# Side-chain swaps in a minibinder against a MEKHLA domain

The target was a MEKHLA domain-containing protein from Gammaproteobacteria, possibly represented here by a single domain.

Target sequence: MPARQTLSFAAQHALILQQNFERCFGAPLIAKPIASADLLQALQQADFALVSHGTQADPVFNFANTTALSLFEMDLASFTQLPSRYSAQAVTQAERNQLLAQVSEDGYIDNYTGVRISASGKRFYIEQAKVWNLYDQQQKYYGQAAMFHSWRWLSQ

Starting minibinder, 93 residues: SLKELLEDAQTLQSQIAIKTARAGSPEARAKVIKEDPELREVLEKLAKTILKIAKEEGEEDLKEVIRKAGYDPEQDPEFVELLKDMSEEELSQ

Computed backbone of the complex, before any changes:
Amino acid sequence: MPARQTLSFAAQHALILQQNFERCFGAPLIAKPIASADLLQALQQADFALVSHGTQADPVFNFANTTALSLFEMDLASFTQLPSRYSAQAVTQAERNQLLAQVSEDGYIDNYTGVRISASGKRFYIEQAKVWNLYDQQQKYYGQAAMFHSWRWLSQ
Amino acid sequence: SLKELLEDAQTLQSQIAIKTARAGSPEARAKVIKEDPELREVLEKLAKTILKIAKEEGEEDLKEVIRKAGYDPEQDPEFVELLKDMSEEELSQ
């Protein structure tokens, strides 16, 4: 049952990711023009990392492309059961809350940096990440996404 | 340094959370951790790190040490109890 719903959900999710990215940043998430039917696959196969989480009070991931899954060393099924706070080094609760508050106020952050943690405990620094709020077709808050092209592995 | 200890604690907690993401409940997560030797080893390292942080901070309440590491202990009380049990085991050795 989740497989049929996941495919339909994933295609709709891809449209929401791109439409809100364009609204926030003024450019398409996939730079080349692409048909809606091909968007999900293009995002899944993109060389940038792409993740999103939902609307829970303790948000849980609901999407990751292949690049992101490779960095986090997780499969999609496990990733989509993980609260997002466990993928990031929590520098301080105050700093995390300030970044989340800025995204709530502005709707996006164009140049986020931070440290992420993989399943094997490796840490990597992401640079110039874009973070944006997601709203569905009825303008209801739908979650938040992040995309980044660049990362640097940290020593243990 | 205290910064390095806090970072280590965060990494170890994240490893456990990631490896138990499919557990489905706090009770199932605690059982998986208890029954998996690799996860129990990570928990042991976390307990040792938490005790070092507690000593550095002069803090005896493990919930407060976990909070200083950037996590809310009320969001996962089963895990906090498991960590308390492991920390007591470490002190007894």
């Amino acid at each position: 049952m989740p497989a049929r719903q996941t495919l339909s959900f994933a295609a709709q999710h891809a449209l929401i990711l791109q439409q809100n990215f364009e609204r926030c940043f003024g450019a398409p998430l996939i730079a080349k023009p692409i048909a809606s039917a091909d968007l999900l696959q293009a995002l899944q196969q993109a060389d940038f990392a792409l993740v999103s989480h939902g609307t829970q009070a303790d948000p849980v991931f609901n999407f990751a492309n292949t690049t992101a899954l490779s960095l986090f060393e997780m499969d999609l099924a496990s990733f989509t059961q993980l609260p997002s706070r466990y993928s990031a080094q929590a520098v301080t609760q105050a700093e995390r809350n300030q970044l989340l508050a800025q995204v709530s106020e502005d709707g996006y952050i164009d140049n986020y940096t931070g440290v992420r943690i993989s399943a094997s405990g490796k840490r990597f620094y992401i640079e110039q990440a874009k973070v944006w709020n997601l709203y569905d077709q009825q303008q209801k808050y739908y979650g938040q996404a992040a995309m980044f092209h660049s990362w640097r592995w940290l020593s243990q | 340094s205290l910064k390095e200890l806090l970072e280590d604690a965060q990494t170890l907690q994240s490893q456990i959370a990631i490896k138990t993401a499919r557990a489905g409940s706090p009770e199932a997560r605690a059982k998986v951790i208890k029954e998996d030797p690799e996860l129990r080893e990570v928990l042991e390292k976390l307990a040792k790190t938490i005790l070092k942080i507690a000593k550095e901070e002069g803090e005896e309440d493990l919930k407060e040490v976990i909070r200083k590491a950037g996590y809310d202990p009320e969001q996962d009380p089963e895990f906090v109890e498991l960590l308390k049990d492991m920390s007591e085991e470490e002190l007894s050795q």

The site combined nonpolar target residues, including M74, L82, Y86 and I117, with the charged D75, R85 and R123. The binder met it through its first helix and several loop residues. All structures and binding outcomes were computed, with no measured affinities behind them. Each mutant was made from the best design so far, called the incumbent, and compared with it.

## E7S and K19F

Binder E7 lay against target Q89 and formed a salt bridge with R123, while binder K19 only grazed target A119. With E7S and K19F, predicted binding fell sharply. No reliable pose emerged. Losing the charge pair was a plausible cause, although the effects of the swaps could not be separated.

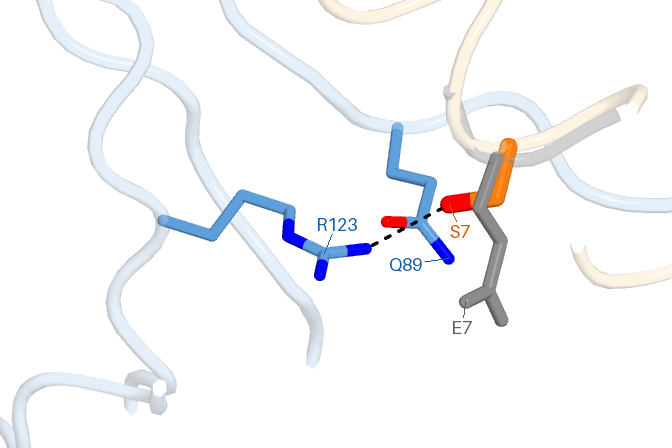
E7S beside target Q89 and R123, with the old side chain in gray, the new one in orange and target residues in blue. Only one of the repeated predictions is pictured each time, with dashes for its possible hydrogen bonds; the text goes by what most predictions agree on, which may be fewer bonds.

## E7V and I18K

E7V replaced the same glutamate, and I18K replaced an isoleucine resting on target M74, L82 and A119. Versus the incumbent, this mutant was predicted to be a far weaker binder. It could not be placed with confidence, perhaps because it both removed a salt bridge and brought a charge into nonpolar surroundings.

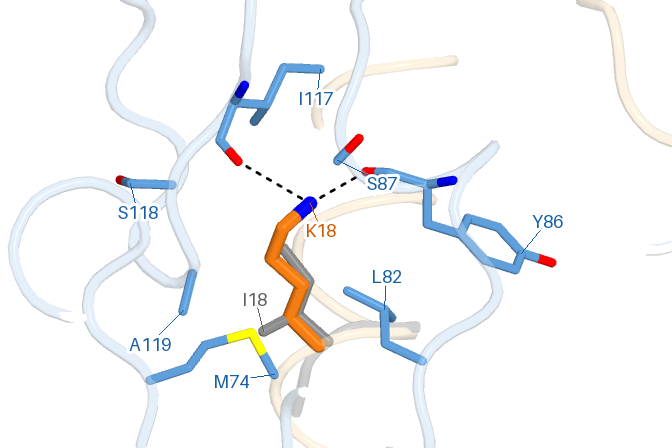
I18K among target M74, L82, I117 and A119.

## D8T and A21Y

Binder D8 had no steady partner on the target, whereas A21, in the loop after the first helix, touched target L82. Under D8T and A21Y, the modelled interface became much weaker. Its geometry was uncertain, but tyrosine may have been too large for the space that alanine occupied.

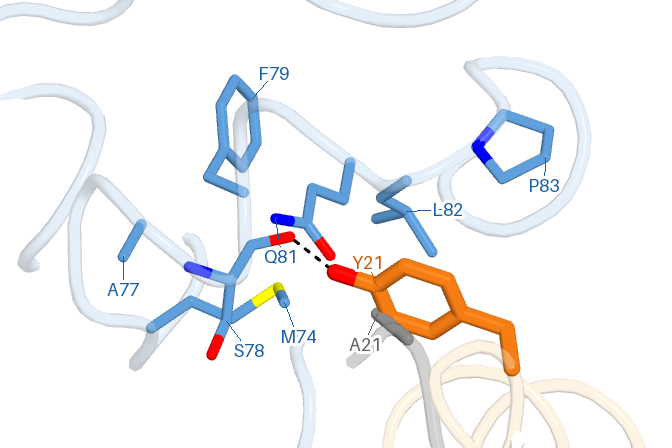
A21Y near target S78, Q81 and L82.

## R22K and Q75Y

In the binder's loops, R22 formed a salt bridge with target D75 and a hydrogen bond with S78, and binder Q75 hydrogen-bonded to target R85. The predicted affinity of the R22K and Q75Y mutant came out behind the incumbent's. Lysine kept the salt bridge and lay against target A77 and S78, while tyrosine met target A57 and D58. The missing hydrogen bonds probably accounted for the cost.

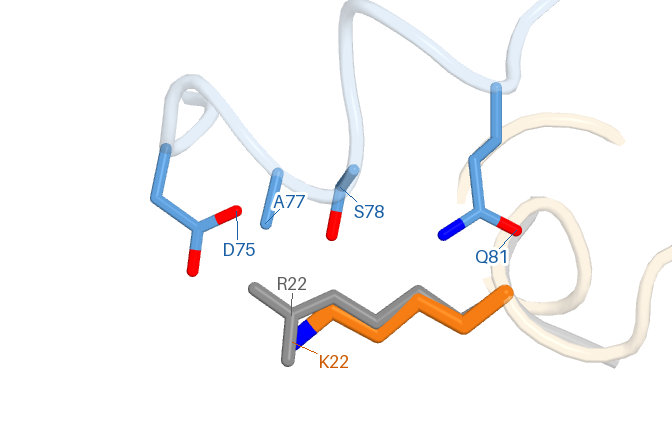
R22K beside target D75, A77 and S78.

## Q10M and I18M

Q10M replaced a glutamine hydrogen-bonded to the backbone of target A90, and I18M replaced the isoleucine on target M74, L82 and A119. In predicted binding, a large advantage went to the mutant, which became the incumbent. Binder M10 rested on target Q89 and A90. M18 kept the isoleucine's partners and added target S87, I117 and S118, suggesting that a longer, flexible chain filled this patch better, though either swap could have contributed.

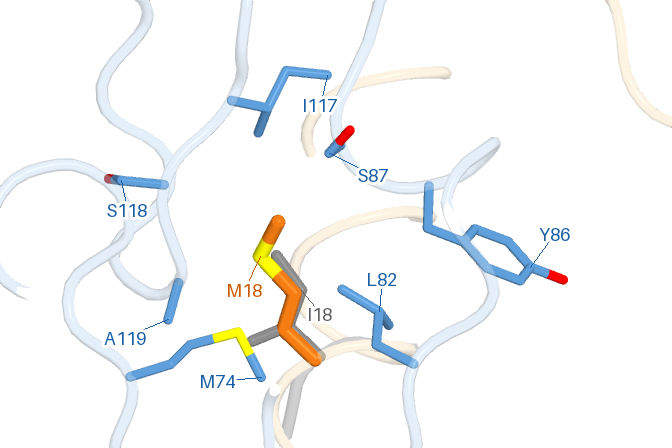
I18M among target M74, L82, S87, I117, S118 and A119.

## E7S and R22W

Binder E7 and R22 made salt bridges with target R123 and D75, respectively. With E7S and R22W, predicted binding went down. Serine found a hydrogen bond to target Q89, and tryptophan only brushed target S78 and Q81, which was apparently poor compensation for the charge pairs.

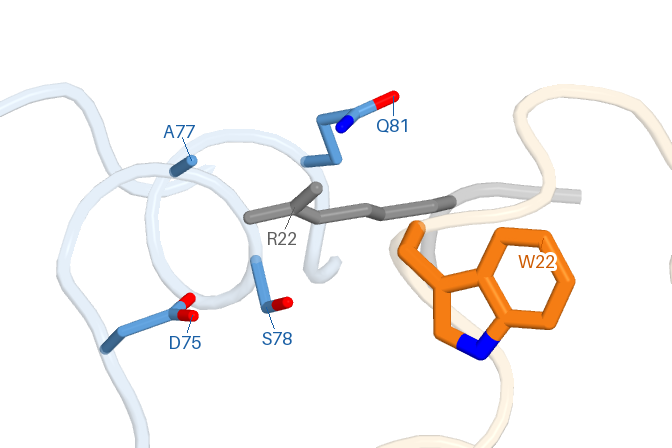
R22W near target D75, S78 and Q81.

## M18I and L43R

M18I restored isoleucine at the patch around target M74 and I117, and L43R altered a third-helix residue with no lasting target contact. Against the incumbent, the mutant was expected to bind far more weakly. No dependable pose was found. The reversion may have cost packing, but arginine might also have disturbed the binder's own fold.

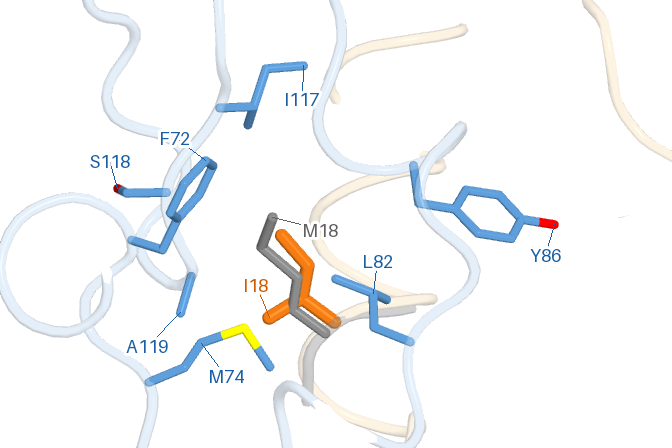
M18I among target M74, L82, I117 and A119.

## A17Y and A21Y

Binder A17 touched target Y86, and binder A21 sat against target S78 and L82. Under A17Y and A21Y, the computed interface weakened greatly. The binding geometry was unresolved. Both mutants carrying A21Y had now fared badly, which hinted at crowding there without isolating it.

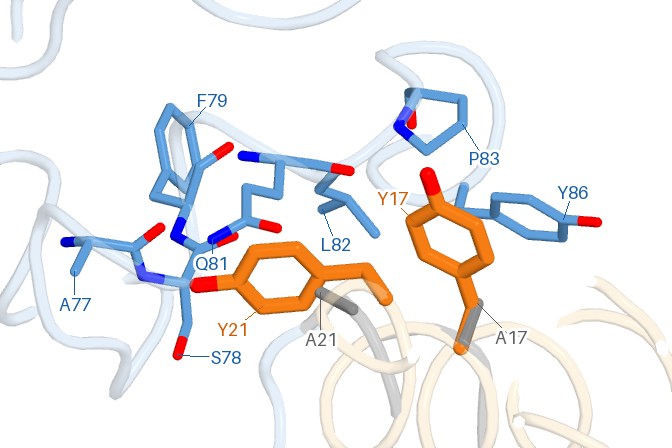
A21Y and A17Y laid onto the earlier design's pose, near target S78, L82 and Y86.

## M18A and R22M

Binder M18 covered the target's nonpolar patch, while R22 paired with target D75 and contacted A77 and S78. With M18A and R22M, predicted affinity came out far behind the incumbent's. No trustworthy pose remained, plausibly because alanine could not span the patch and methionine offered no charge.

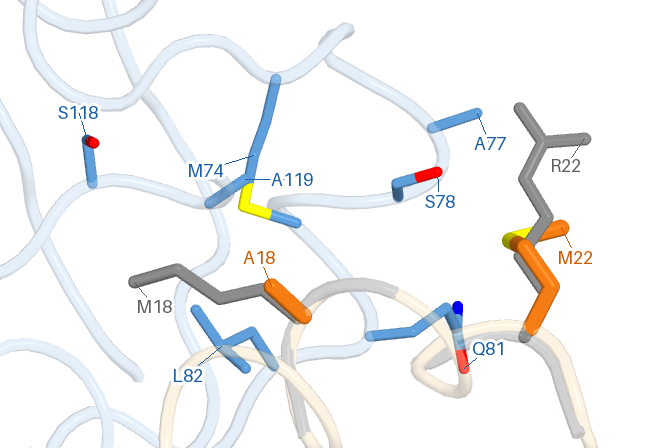
M18A and R22M near target M74, S78, L82 and A119.

## M10Q and A17Y

M10Q reverted the methionine lying on target Q89 and A90, and A17Y enlarged the alanine touching target Y86. The predicted advantage lay with the mutant, and both swaps passed into the incumbent alongside M18.

Glutamine regained its hydrogen bond to the backbone of target A90. Binder Y17 rested on target Y86, as S14 now did, although binder R22 lost its hydrogen bond to target S78. Aromatic packing, the restored bond or both could explain the gain. Since Y17 was evidently tolerated, A21Y became the likelier culprit in their earlier pairing.

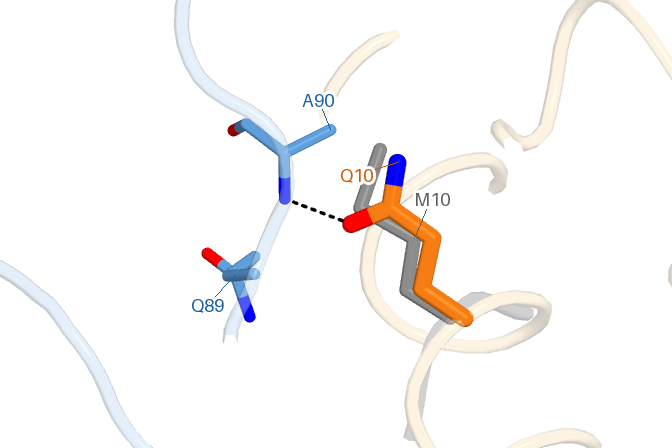
M10Q beside target Q89 and A90.

## T11Q and M18W

Binder T11 lay against target G121, and M18 occupied the patch around target M74, L82 and I117. With T11Q and M18W, predicted binding dropped steeply. The complex could not be modelled reliably. Both swaps added bulk, which may have kept the helix from seating.

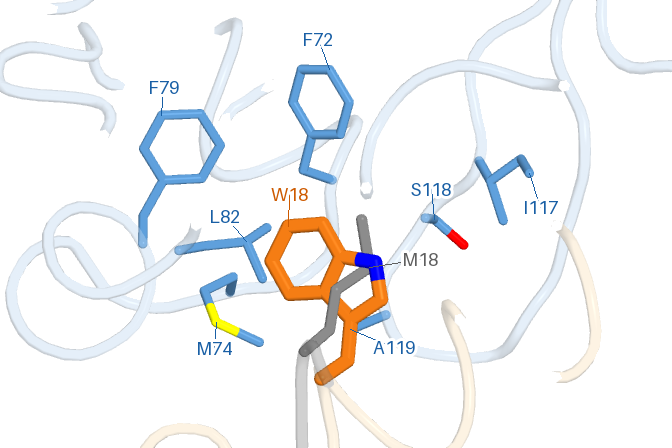
M18W among target F72, M74, L82 and I117.

## Q10F and T11S

Q10F replaced the glutamine bonded to the backbone of target A90, and T11S trimmed the threonine on target G121. Versus the incumbent, this mutant was predicted to be the weaker binder. Phenylalanine reached target A88, Q89, A90 and I117, while serine merely skimmed I117, G121 and R123. The ring's broader contact seemingly failed to offset the lost hydrogen bond, the lost threonine methyl group or both.

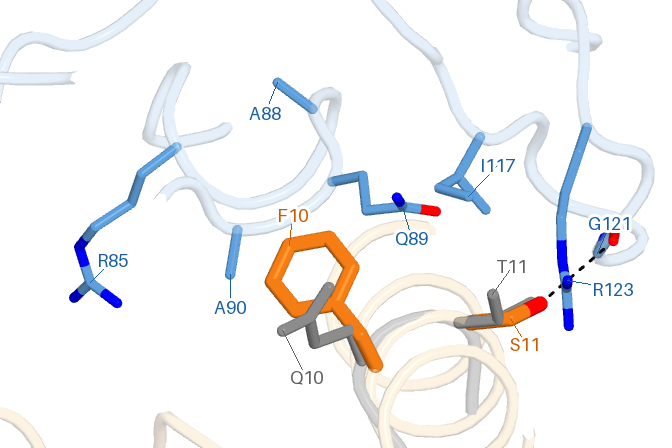
Q10F and T11S near target Q89, A90, I117 and G121.

## S14F and R22Y

Binder S14 hydrogen-bonded to the backbone of target Y86 and nestled against Y86 and I117, while binder R22 paired with target D75. Under S14F and R22Y, the modelled interface became far weaker. No pose was convincing. A ring in the serine's close quarters and the loss of the arginine's charge were both plausible causes.

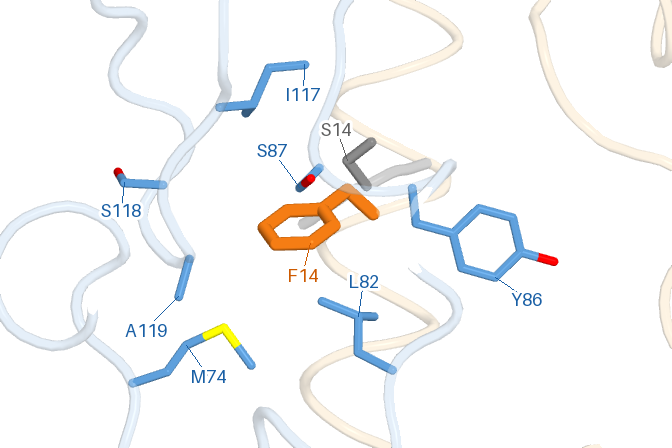
S14F beside target Y86, S87 and I117.

## M18I and R22T

Binder M18 spanned the nonpolar patch, and R22 engaged target D75, A77 and S78. The computed affinity of the M18I and R22T mutant trailed the incumbent's by a wide margin. Isoleucine kept target M74, L82 and A119 but lost S87, I117 and S118. Threonine touched target S78 and Q81 without a salt bridge. These losses probably outweighed a renewed contact between binder A21 and target L82.

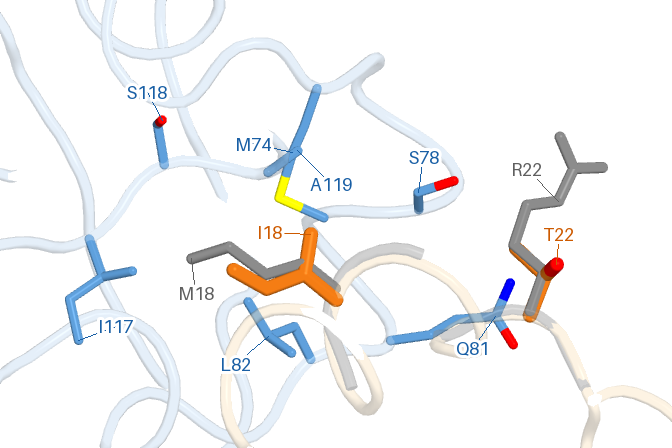
M18I and R22T near target M74, S78, Q81, L82 and A119.

## Q15M and Q75Y

Binder Q15 lay on target S120 and G121 and hydrogen-bonded to the S120 backbone, while binder Q75 bonded to target R85. Setting Q15M and Q75Y against the incumbent gave roughly a tie in predicted binding, and the incumbent stayed.

Methionine kept the packing without the bond, and tyrosine grazed target D58, P83, R85 and Y86. Binder Q10 gained packing against target A90, while binder S14 lost its packing against target Y86. Neither replaced glutamine's hydrogen bond appeared essential, which pointed to R22K as the likelier cost in the earlier Q75Y mutant.

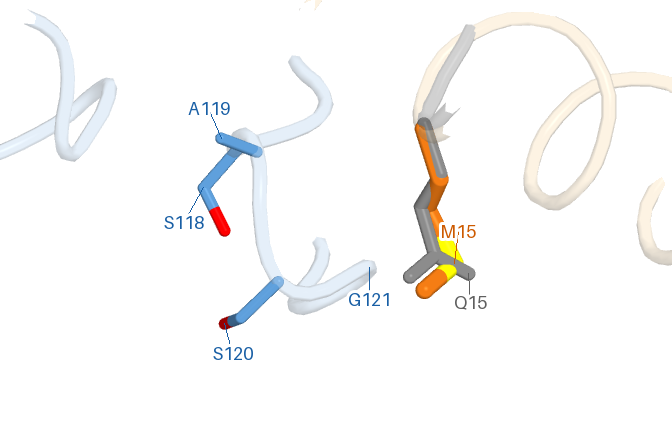
Q15M beside target S120 and G121.

## Q15L and R22H

Q15L replaced the glutamine on target S120 and G121, and R22H replaced the arginine paired with target D75. Predicted binding went down sharply. Leucine settled on target A119 and S120, and histidine scarcely reached S78 and Q81. The broken salt bridge was a likely cause, though leucine may have shared the blame.

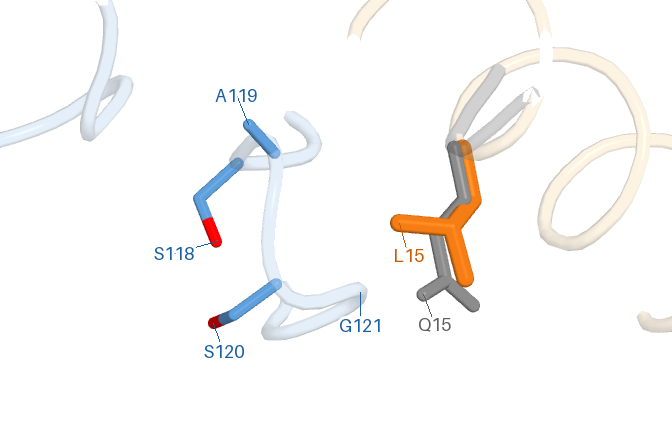
Q15L beside target A119, S120 and G121.

## S14Y and Y71F

Binder S14 and the loop residue Y71 both touched target Y86, with the serine also bonding to its backbone. Versus the incumbent, the S14Y and Y71F mutant was expected to be much the weaker binder.

Y14 hydrogen-bonded to the backbones of target R85 and A88 and lay against Y86, A88 and I117, while F71 had no steady target contact. Binder E7 and Q10 added contacts with target Q89, as did binder T11 with target I117. These gains left the result poorly explained, although the loss at position 71 may have mattered.

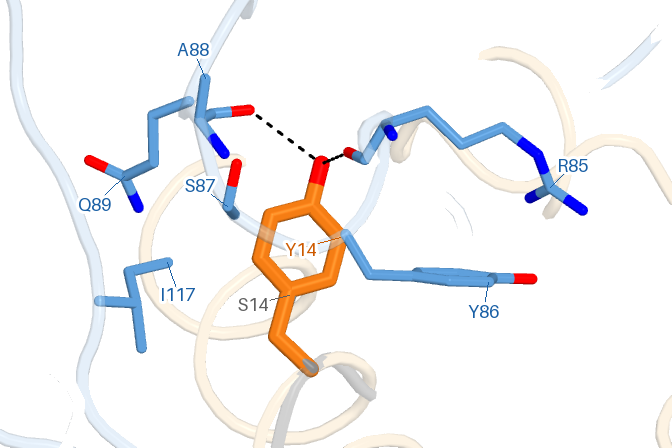
S14Y among target R85, Y86, A88 and I117.

## Q15L and Y71E

Binder Q15 bonded to the backbone of target S120, and binder Y71 leaned on target Y86. Under Q15L and Y71E, the predicted interface became much weaker. Leucine touched target A119, S120 and G121, but glutamate found no lasting partner. Binder Q75 lost its bond to target R85, and binder R22 exchanged contact with target A77 for a hydrogen bond to S78. Losing the tyrosine may have loosened the loop, though a cost from leucine could not be excluded.

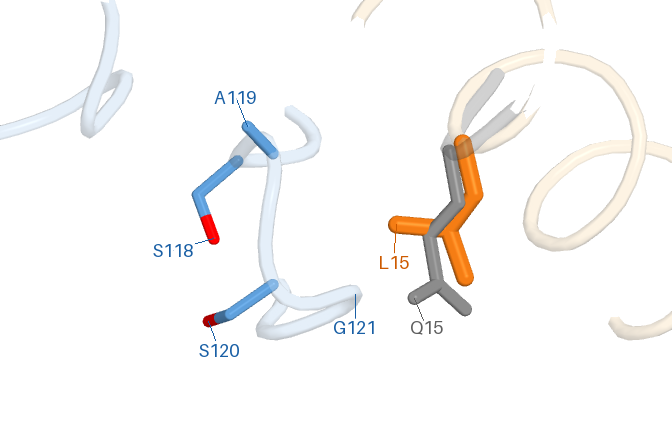
Q15L near target S118, A119, S120 and G121.

## The design carrying A17Y and I18M

The best design overall was the M10Q and A17Y mutant. It differed from the start only by A17Y and I18M, and was predicted to bind far better, with a confidently modelled interface.

Final sequence: SLKELLEDAQTLQSQIYMKTARAGSPEARAKVIKEDPELREVLEKLAKTILKIAKEEGEEDLKEVIRKAGYDPEQDPEFVELLKDMSEEELSQ

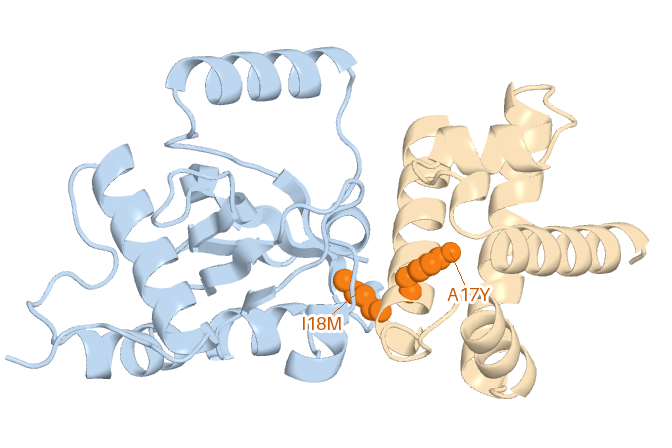
The whole final complex, with the target in pale blue, the binder in pale orange and the A17Y and I18M side chains as orange spheres.

Because the swaps came in pairs, preferences at single positions remained inferences. The predictions favored methionine at binder position 18, long and flexible enough to reach across target M74, L82 and I117 to A119, with tyrosines at 17 and 71 against target Y86. Along the helix they favored a small serine at 14 and glutamine at 10, both bonding to the target backbone, and threonine at 11 against target G121. Flanking these, they favored glutamate at 7 for target R123 and arginine at 22 for target D75. Positions 15 and 75 were more permissive, accepting methionine and tyrosine together.

The predictions disfavored mutants with aromatic rings at binder positions 10, 14 or 21, leucine at 15, or any tested replacement of E7, R22 or Y71. At position 18, mutants with a short, branched, charged or very bulky side chain were all expected to bind less well than those with methionine.